An arginine projects from a helix of the target, the Streptomyces small ribosomal subunit protein bS18, at a site that also includes a largely hydrophobic stretch running from helix into loop. The binder is an antibody Fv, numbered sequentially along each chain. All structures and binding changes here are computed, not measured in a lab.

Target: MPRRQIPHKPLKSRPNPLDTAGITYIDYKDTDLLRKFISDRGKIRSRRVTRVSAQQQRQLATAIKNAREMALLPHGPR

Starting design: VH: EVTLKESGPALVKPTQTLTLTCTFSGFSLSTKGSVVGWIRQPPGKALEWLANIHYMDIKRYNPSLKNRLTISKDTSKNQVVLTMTNMDPVDTATYYCARIDDQRLDVWGQGTMVTVSS VL: DIQMTQSPSSLSASVGDRVTITCLASEDVGRDVAWYQQKPGKAPKLLIYAADNLQSGVPSRFSGSGSGTDYTLTISSLQPEDFATYYCQQYYYSPWTFGGGTKVEIK

In silico complex, binder last:
């Protein structure tokens, strides 16, 4: 009797990286965290790539903006 | 013209604490976006980043140095001070301070050679 | 920590040659890569930042390229004053890390 098998391609999307790391507060001074969510053109990556919640995405965007205003991250296009 | 100059002892004994002062001109650490950093280079070897201090007093340290580093500033004197505890012969290096502008180490001091030896 | 693997470790070239130095990051560093020139007994000098931006006052024969993990410094026509050791550096993640250097010698 064959088992019901899920196709070999991954059915799980990448886990939410903030939840997996147990991160509940997004600190704008934690620039190493923030850079994981920024593209090489300096924009926050889309949620399709980041795999975070909509609320977390907004928190990341705010933290990135704050970090730039405080000169902790580079401004603008490079 | 922006310049930076490192000062401190040329010779330290193992276990002693090293204190280095960076005196700079042509910019101020009260200016938005201003950052000063410390970098070292052992003789004939690659550069190693040590620490940054930001105009709002935000500090960053190389974690490999395990709380041996303390960085501080005196904005009125245009000085940044680096303290490194428990010196060892492997810490023998030229120590540089540098201005950081938009994350770039764009102006460097001439460096000061520190030898750690019995 | 991000390892920056620089190659070659040394090279010899003639004046007028095109020189290429490569730097491989152990993970994506978002084009936050700088290149420095260091002559014996002197402090490093910034040449290139953000992978491909030429620092003010640096001759146009110097250029940078790359993205992701692979970065390149090119000197289009080597000059006698270009004798130096060259370092790449990432400033994307703390700690900021440098490559091991490439010593450029003239034949």
């Amino acid at each position: 009797m064959p088992r019901r098998q899920i196709p070999h391609k991954p059915l799980k999307s990448r886990p939410n990286p903030l939840d997996t790391a147990g991160i509940t507060y997004i600190d704008y001074k934690d620039t190493d965290l923030l850079r994981k969510f920024i593209s090489d053109r300096g924009k926050i990556r889309s949620r399709r790539v980041t795999r975070v919640s909509a609320q977390q995405q907004r928190q990341l965007a705010t933290a990135i903006k704050n970090a730039r205003e405080m000169a902790l991250l580079p401004h603008g296009p490079r | 013209e922006v310049t930076l100059k490192e000062s401190g002892p040329a010779l330290v004994k193992p276990t002693q604490t090293l204190t280095l002062t960076c005196t700079f001109s042509g910019f101020s650490l009260s200016t938005k976006g201003s950052v000063v950093g410390w970098i070292r280079q052992p003789p004939g070897k690659a550069l190693e980043w040590l620490a940054n201090i930001h105009y709002m007093d935000i500090k960053r340290y190389n974690p490999s140095l395990k709380n041996r580093l303390t960085i501080s500033k005196d904005t009125s004197k245009n000085q940044v001070v680096l303290t490194m505890t428990n010196m060892d012969p492997v810490d023998t290096a030229t120590y540089y301070c540098a201005r950081i502008d938009d994350q770039r180490l764009d102006v460097w001091g001439q460096g000061t050679m520190v030898t750690v030896s019995s | 920590d991000i390892q920056m693997t620089q190659s070659p470790s040394s090279l010899s070239a003639s004046v007028g040659d095109r020189v290429t130095i490569t730097c491989l990051a152990s993970e994506d560093v978002g084009r936050d890569v700088a290149w420095y020139q260091q002559k014996p007994g002197k402090a490093p000098k910034l040449l290139i930042y953000a992978a491909d931006n030429l620092q003010s006052g640096v001759p146009s024969r110097f250029s940078g390229s790359g993205s992701g993990t692979d970065y390149t410094l090119t000197i289009s026509s080597l000059q006698p004053e270009d004798f130096a050791t060259y370092y790449c550096q990432q400033y994307y993640y703390s700690p900021w890390t440098f490559g091991g250097g490439t010593k450029v010698e003239i034949k």

That arginine, target R35, initially forms a salt bridge with light D32 and hydrogen bonds with light Y92. Heavy CDR-H2 covers target M70 and L72, while CDR-H3 meets target P74. Each round mutates the template, the best design so far.

## Round 1

Are heavy Y55F and M56K likely to harm binding? No, they are likely beneficial, and both enter the template.

In CDR-H2, Y55 only grazes target E69 and M70, whereas F55 rests against M70. Losing the hydroxyl may suit this nonpolar neighbour, though neither mutation is tested alone. K56 keeps its predecessor's contact with target M70. Nearby, heavy H54 gains packing and a hydrogen bond with target A71, and heavy I58 reaches M70.

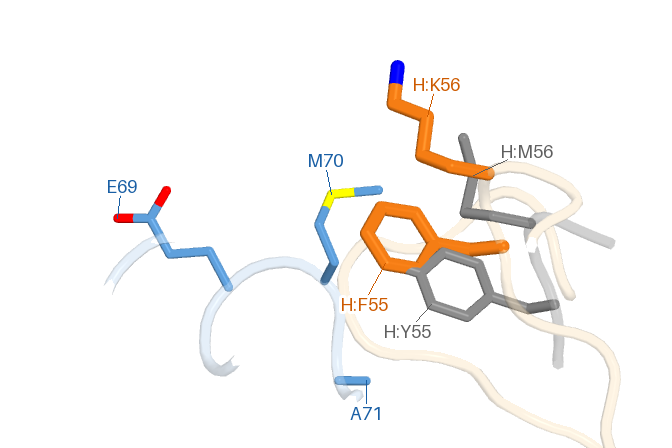
Heavy Y55F and M56K, with old side chains gray, new ones orange, and target E69, M70 and A71 blue. Throughout, dashed lines are the polar contacts of just the one model drawn; the text counts only contacts that most of the models share.

## Round 2

Does a variant with heavy Q103L, light G30Y and light P95K retain, exceed or fall short of the template's binding? It is predicted to exceed it, and all three carry forward.

In CDR-H3, leucine gives up glutamine's hydrogen bond to the target A71 backbone but adds L72 to its contacts with L73 and P74, plausibly a better hydrophobic match. Light Y30 only brushes target D40 and R45, and light position 95 makes no lasting contact either way. Light S94 gains a hydrogen bond to target D32, while light Y93 loses its packing there and heavy H54 its bond to A71.

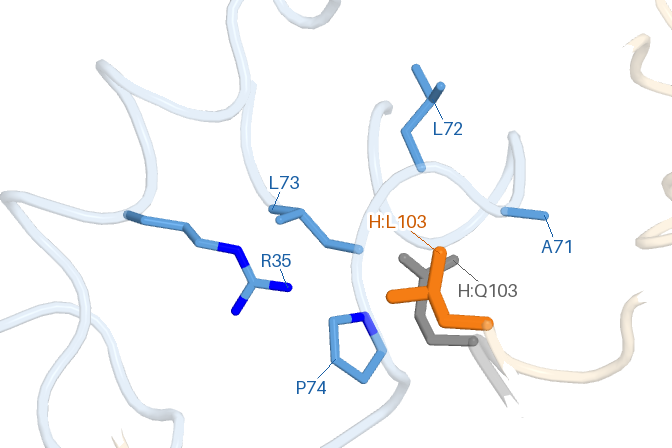
Heavy Q103L beside target A71, L72, L73 and P74.

## Round 3

Would heavy I58M, heavy L103Y and light D32Y be worth keeping? No, predicted binding declines sharply.

The variant cannot be placed reliably. In the template, heavy I58 touches target Y28, M70 and L72, and heavy L103 lies along L72 to P74. Tyrosine cannot reproduce light D32's salt bridge to target R35, a possible cause alongside disturbed packing.

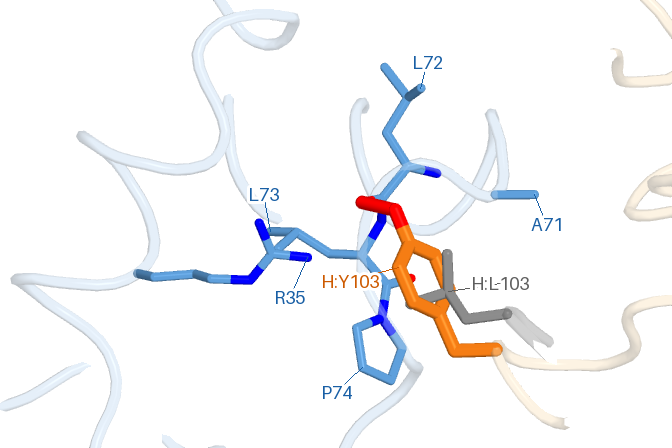
Heavy L103Y beside target L72, L73 and P74.

## Round 4

How is binding affected by heavy R60W and light Y92W? Very negatively, the prediction suggests.

In the template, heavy R60 leans on target L72, and light Y92 in CDR-L3 holds target R35 through packing and backbone hydrogen bonds. The tryptophans may be too bulky, but no dependable pose emerges to show this.

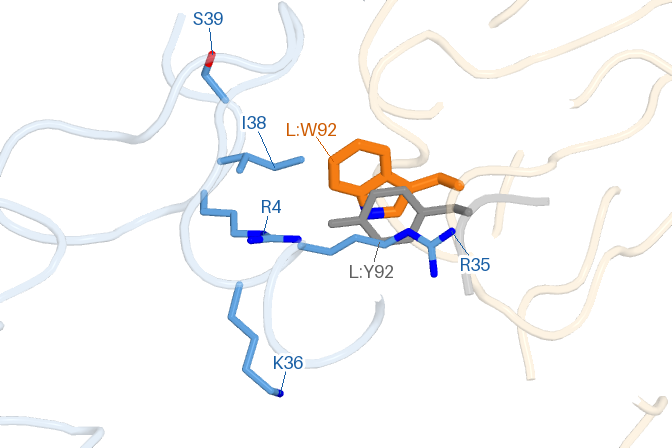
Light Y92W near target R35, K36 and I38.

## Round 5

Is binding diminished with heavy G33Y, heavy R60A and light Y30W? Yes, computed binding is greatly diminished.

From marginal positions, heavy Y33 now reaches target E69 and light W30 reaches target D40. However, the pose shifts, and both heavy A60 and L103 are out of contact with target L72. New peripheral contacts apparently fail to compensate.

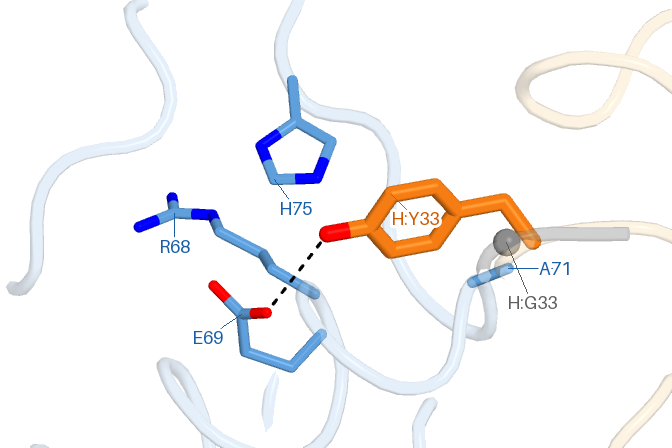
Heavy G33Y near target E69 and A71.

## Round 6

Would heavy K56H and light Y93W be predicted to give weaker binding? No, comparable binding is predicted, and the template stays.

Histidine touches target M70 as lysine does, and light W93 turns a glancing contact with target D32 into packing. Heavy K32 gains target E69, while heavy L103 loses L72, so the changes may cancel.

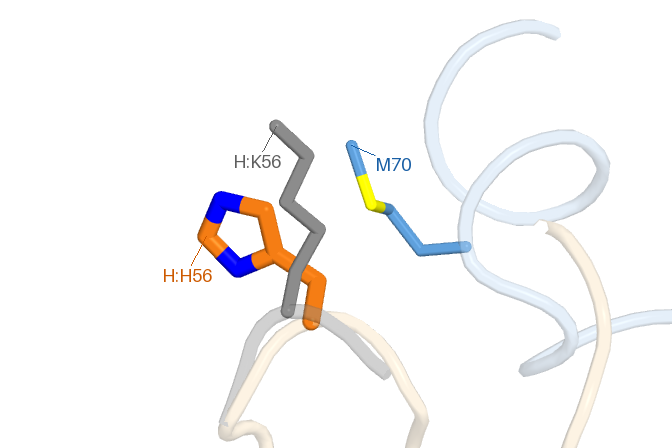
Heavy K56H beside target M70.

## Round 7

Are heavy V35Y, light A50D and light Y92D likely to be harmful? Yes, predicted binding suffers greatly.

No convincing pose results. Heavy V35 and light A50 only skim target A71 and R78, respectively, in the template. Aspartate at light 92 might seem to complement target R35, but it removes the ring lying against that arginine, which may matter more than charge.

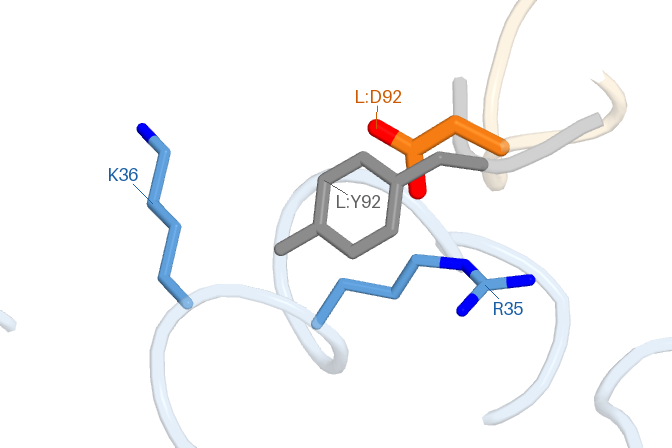
Light Y92D, overlaid on the template's pose, near target R35 and K36.

## Round 8

With heavy I58L and light Y30E, does binding match, exceed or fall short of the template's? It is predicted to fall far short.

Leucine moves a branch of the side chain fitted against target Y28, M70 and L72, while glutamate brings negative charge near target D40, which tyrosine only brushes. Either could hurt, but the pose is too uncertain to tell.

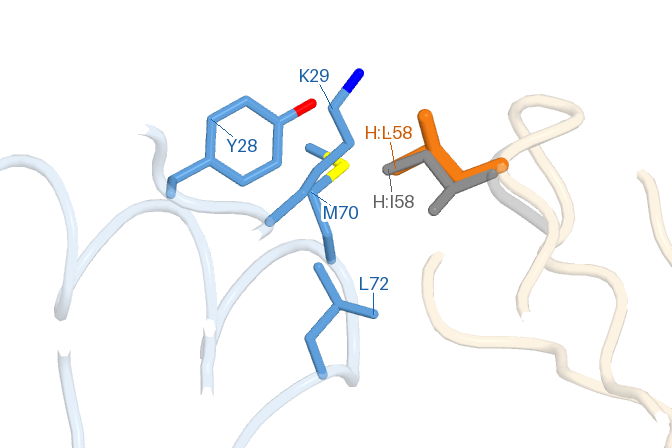
Heavy I58L, overlaid on the template's pose, near target Y28, M70 and L72.

## Round 9

Would heavy F55Y, heavy R60Y and light Y30T be worth adopting? No, modelled binding drops steeply.

The antibody shifts, and none of the new residues holds a stable contact. Heavy 55 loses target M70, heavy 60 loses L72, and light 30 loses its faint touch on D40 and R45. Heavy I58 also leaves target Y28 and M70, and heavy D102 leaves P74, suggesting broad disruption of hydrophobic packing.

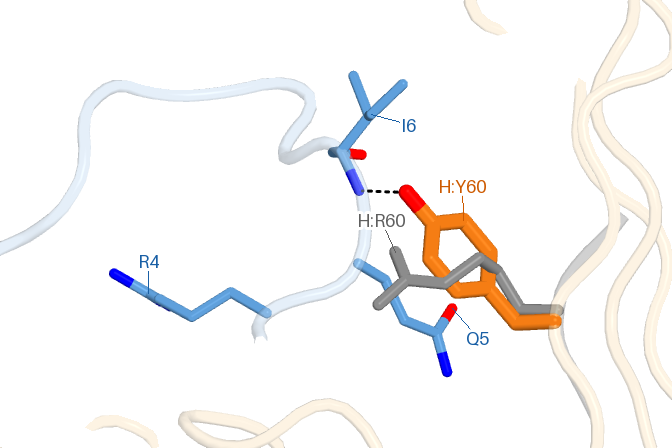
Heavy R60Y, with the template overlaid on the new pose, near target R4, Q5 and I6.

## Round 10

How does binding respond to heavy R60N, light Y92D and light S94H? Very poorly, by prediction.

These replace residues touching target L72, R35 and D32, respectively, and leave no trustworthy pose. Small, polar light S94 hydrogen bonds to target D32, an arrangement that a larger histidine may not fit.

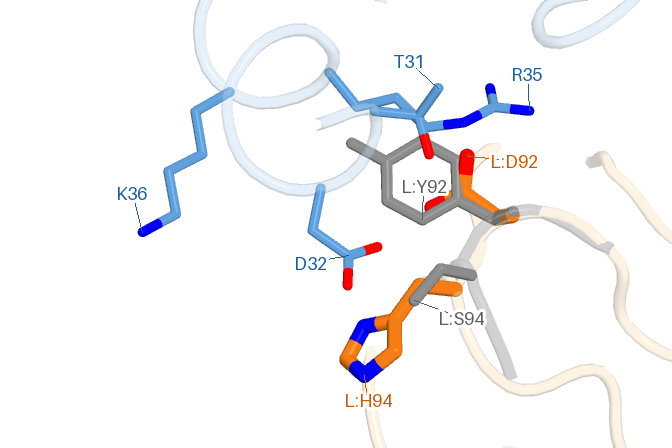
Light Y92D and S94H, overlaid on the template's pose, near target D32 and R35.

## Round 11

Is binding reduced by heavy R60G and light D32Q? Yes, it is expected to be much weaker.

Glycine has no side chain to reach target L72. In CDR-L1, glutamine still hydrogen bonds to target R35, but the salt bridge is gone. Lost packing, lost charge pairing or both could be responsible.

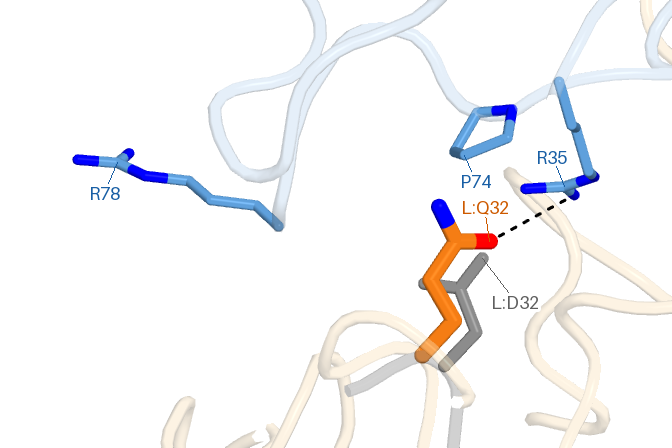
Light D32Q near target R35, P74 and R78.

## Round 12

Would heavy H54Y, heavy L103Q and light Y92R be expected to weaken binding? Yes, weaker binding is predicted.

Heavy Y54 still touches target A71 and L72 but lacks histidine's hydrogen bond to the M70 backbone. Heavy Q103 regains its bond to A71, yet it and heavy R60 lose L72. Light R92 preserves the contacts with target R35 and bonds to the I38 backbone, but its positive charge near R35 and R45 probably brings repulsion.

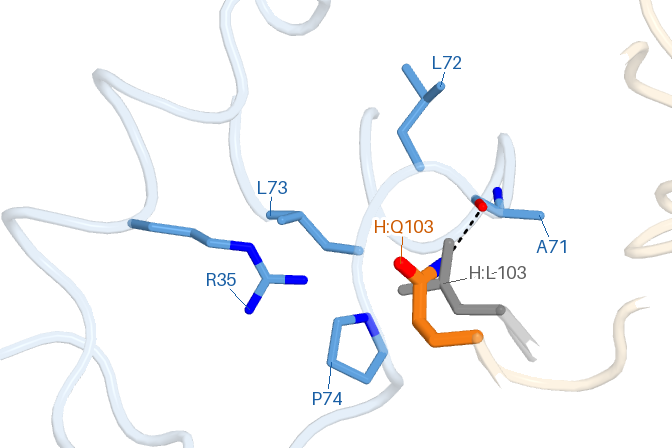
Heavy L103Q beside target A71, L72, L73 and P74.

## Round 13

Are heavy R60Q and light A50S likely to harm binding? No, they are likely neutral, and neither is carried forward.

Glutamine maintains arginine's packing against target L72, suggesting that a long, flexible side chain matters more here than charge. Light S50 in CDR-L2 gives up only a faint contact with target R78.

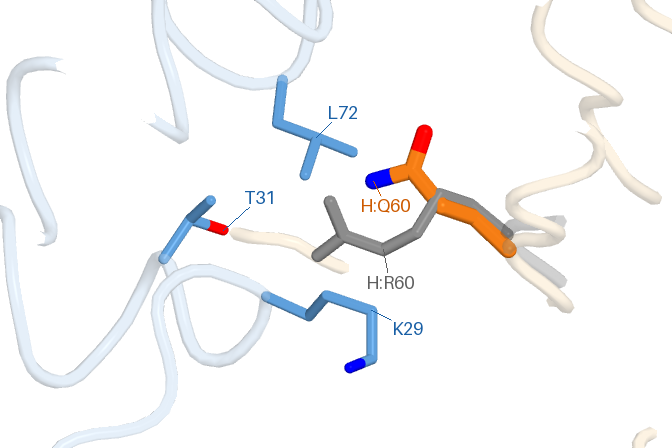
Heavy R60Q near target K29, T31 and L72.

## Round 14

Does a variant with heavy H54I, light Y92Q and light S94Y retain, exceed or fall short of the template's binding? Its computed binding falls far short.

Its placement is unresolved. Isoleucine cannot supply histidine's hydrogen bond to target M70, glutamine removes the ring against target R35, and tyrosine may crowd target D32 where serine fits. Their effects cannot be separated.

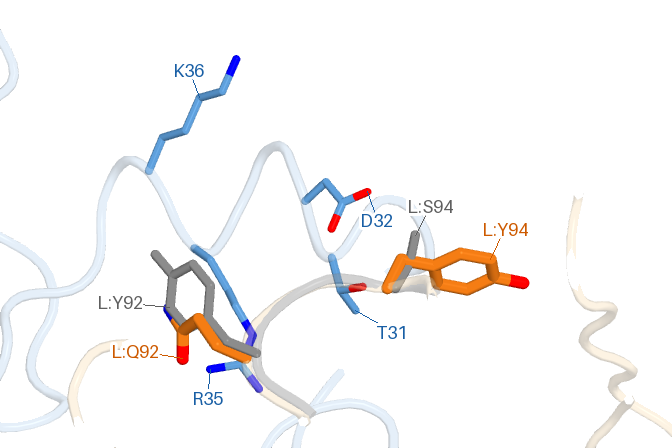
Light Y92Q and S94Y, overlaid on the template's pose, near target D32 and R35.

## Round 15

If heavy G33E and D102N were adopted, would they be worth keeping? No, predicted binding declines severely.

In the template, heavy G33 in CDR-H1 grazes target A71, while heavy D102 touches P74 and hydrogen bonds to the H75 backbone. Asparagine could in principle do likewise, and without a reliable pose the contacts do not explain the loss.

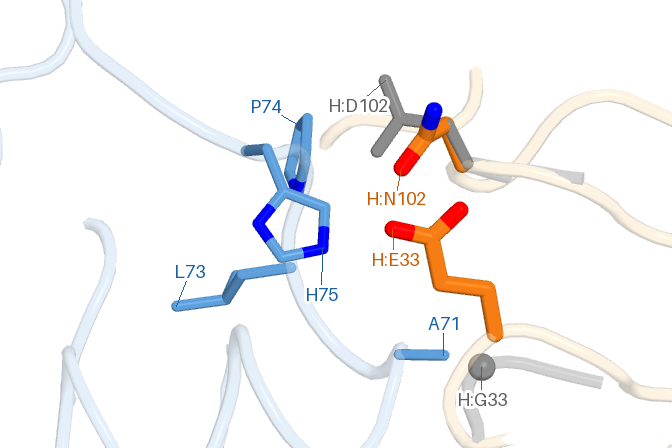
Heavy D102N and G33E, overlaid on the template's pose, near target A71, P74 and H75.

## Round 16

How is binding affected by heavy I58P and L103F? Negatively, as modelled.

Proline keeps target M70 but loses Y28 and L72. Phenylalanine adds target A71 to leucine's contacts, yet neighbouring heavy D102 loses P74 and H75, and heavy R60 loses L72. Proline may distort CDR-H2, or the larger ring may displace CDR-H3.

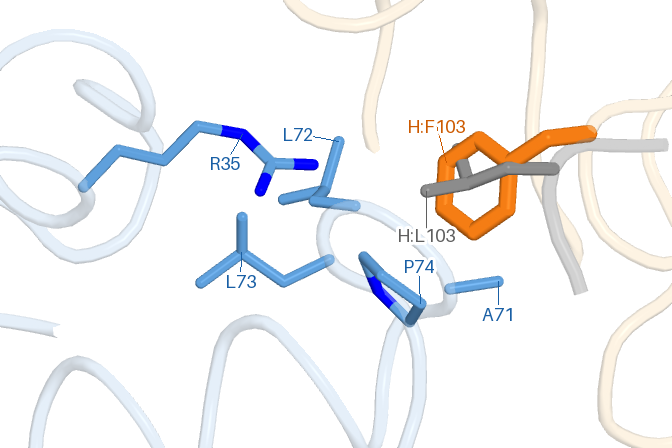
Heavy L103F beside target A71, L72, L73 and P74.

## Round 17

Would heavy R60Y and light Y30E be expected to give poorer binding? Yes, much poorer binding is predicted.

No credible pose is found. A rigid ring replaces the flexible chain against target L72, and glutamate may repel target D40. Each mutation also appears in an earlier large loss, but never alone.

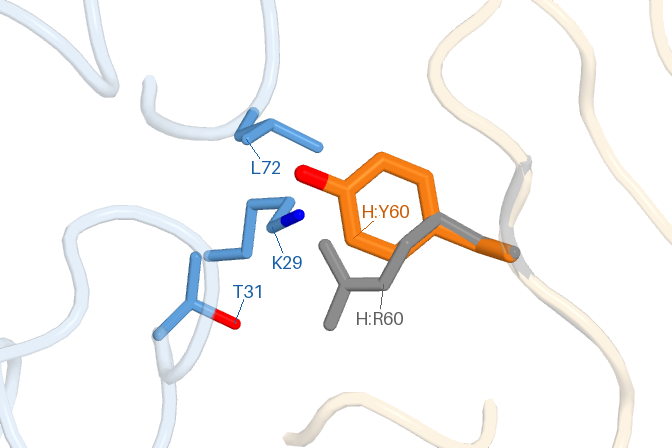
Heavy R60Y, overlaid on the template's pose, near target K29, T31 and L72.

## What the target wants

The best design is the template from round 2, carrying heavy Y55F, M56K and Q103L with light G30Y and P95K. It is predicted to bind far better than the start, with moderate confidence in its interface.

Final design: VH: EVTLKESGPALVKPTQTLTLTCTFSGFSLSTKGSVVGWIRQPPGKALEWLANIHFKDIKRYNPSLKNRLTISKDTSKNQVVLTMTNMDPVDTATYYCARIDDLRLDVWGQGTMVTVSS VL: DIQMTQSPSSLSASVGDRVTITCLASEDVYRDVAWYQQKPGKAPKLLIYAADNLQSGVPSRFSGSGSGTDYTLTISSLQPEDFATYYCQQYYYSKWTFGGGTKVEIK

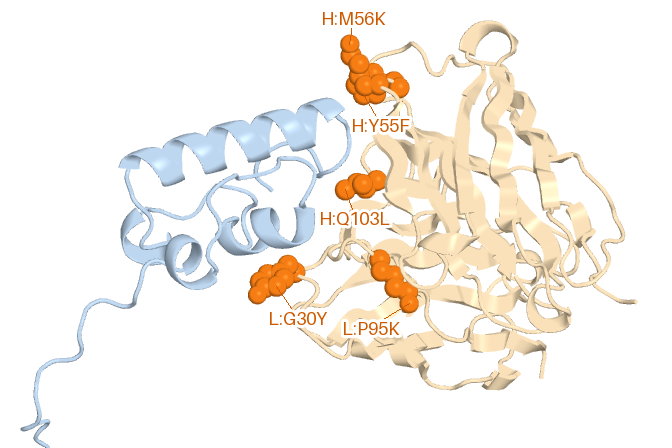
The final complex, with the target pale blue, the binder pale orange and the changed side chains as orange spheres.

The predictions favor close nonpolar packing over target M70 to P74: heavy F55 against M70, heavy I58 across Y28, M70 and L72, and heavy L103 along L72 to P74. Heavy H54 and D102 add polar groups that bond to the target backbone. Heavy 60 appears to suit a long, flexible arginine or glutamine against L72, and heavy 56 accepts lysine or histidine.

On the light chain, they favor acidic D32 and aromatic Y92 around target R35, with a small, polar S94 facing target D32.

Because mutations come in groups, the cautions are inferences. The predictions argue against neutralizing light D32, placing positive charge beside target R35, enlarging light S94, reshaping heavy H54 or I58, and putting aromatic rings at heavy 103 or short or aromatic residues at heavy 60.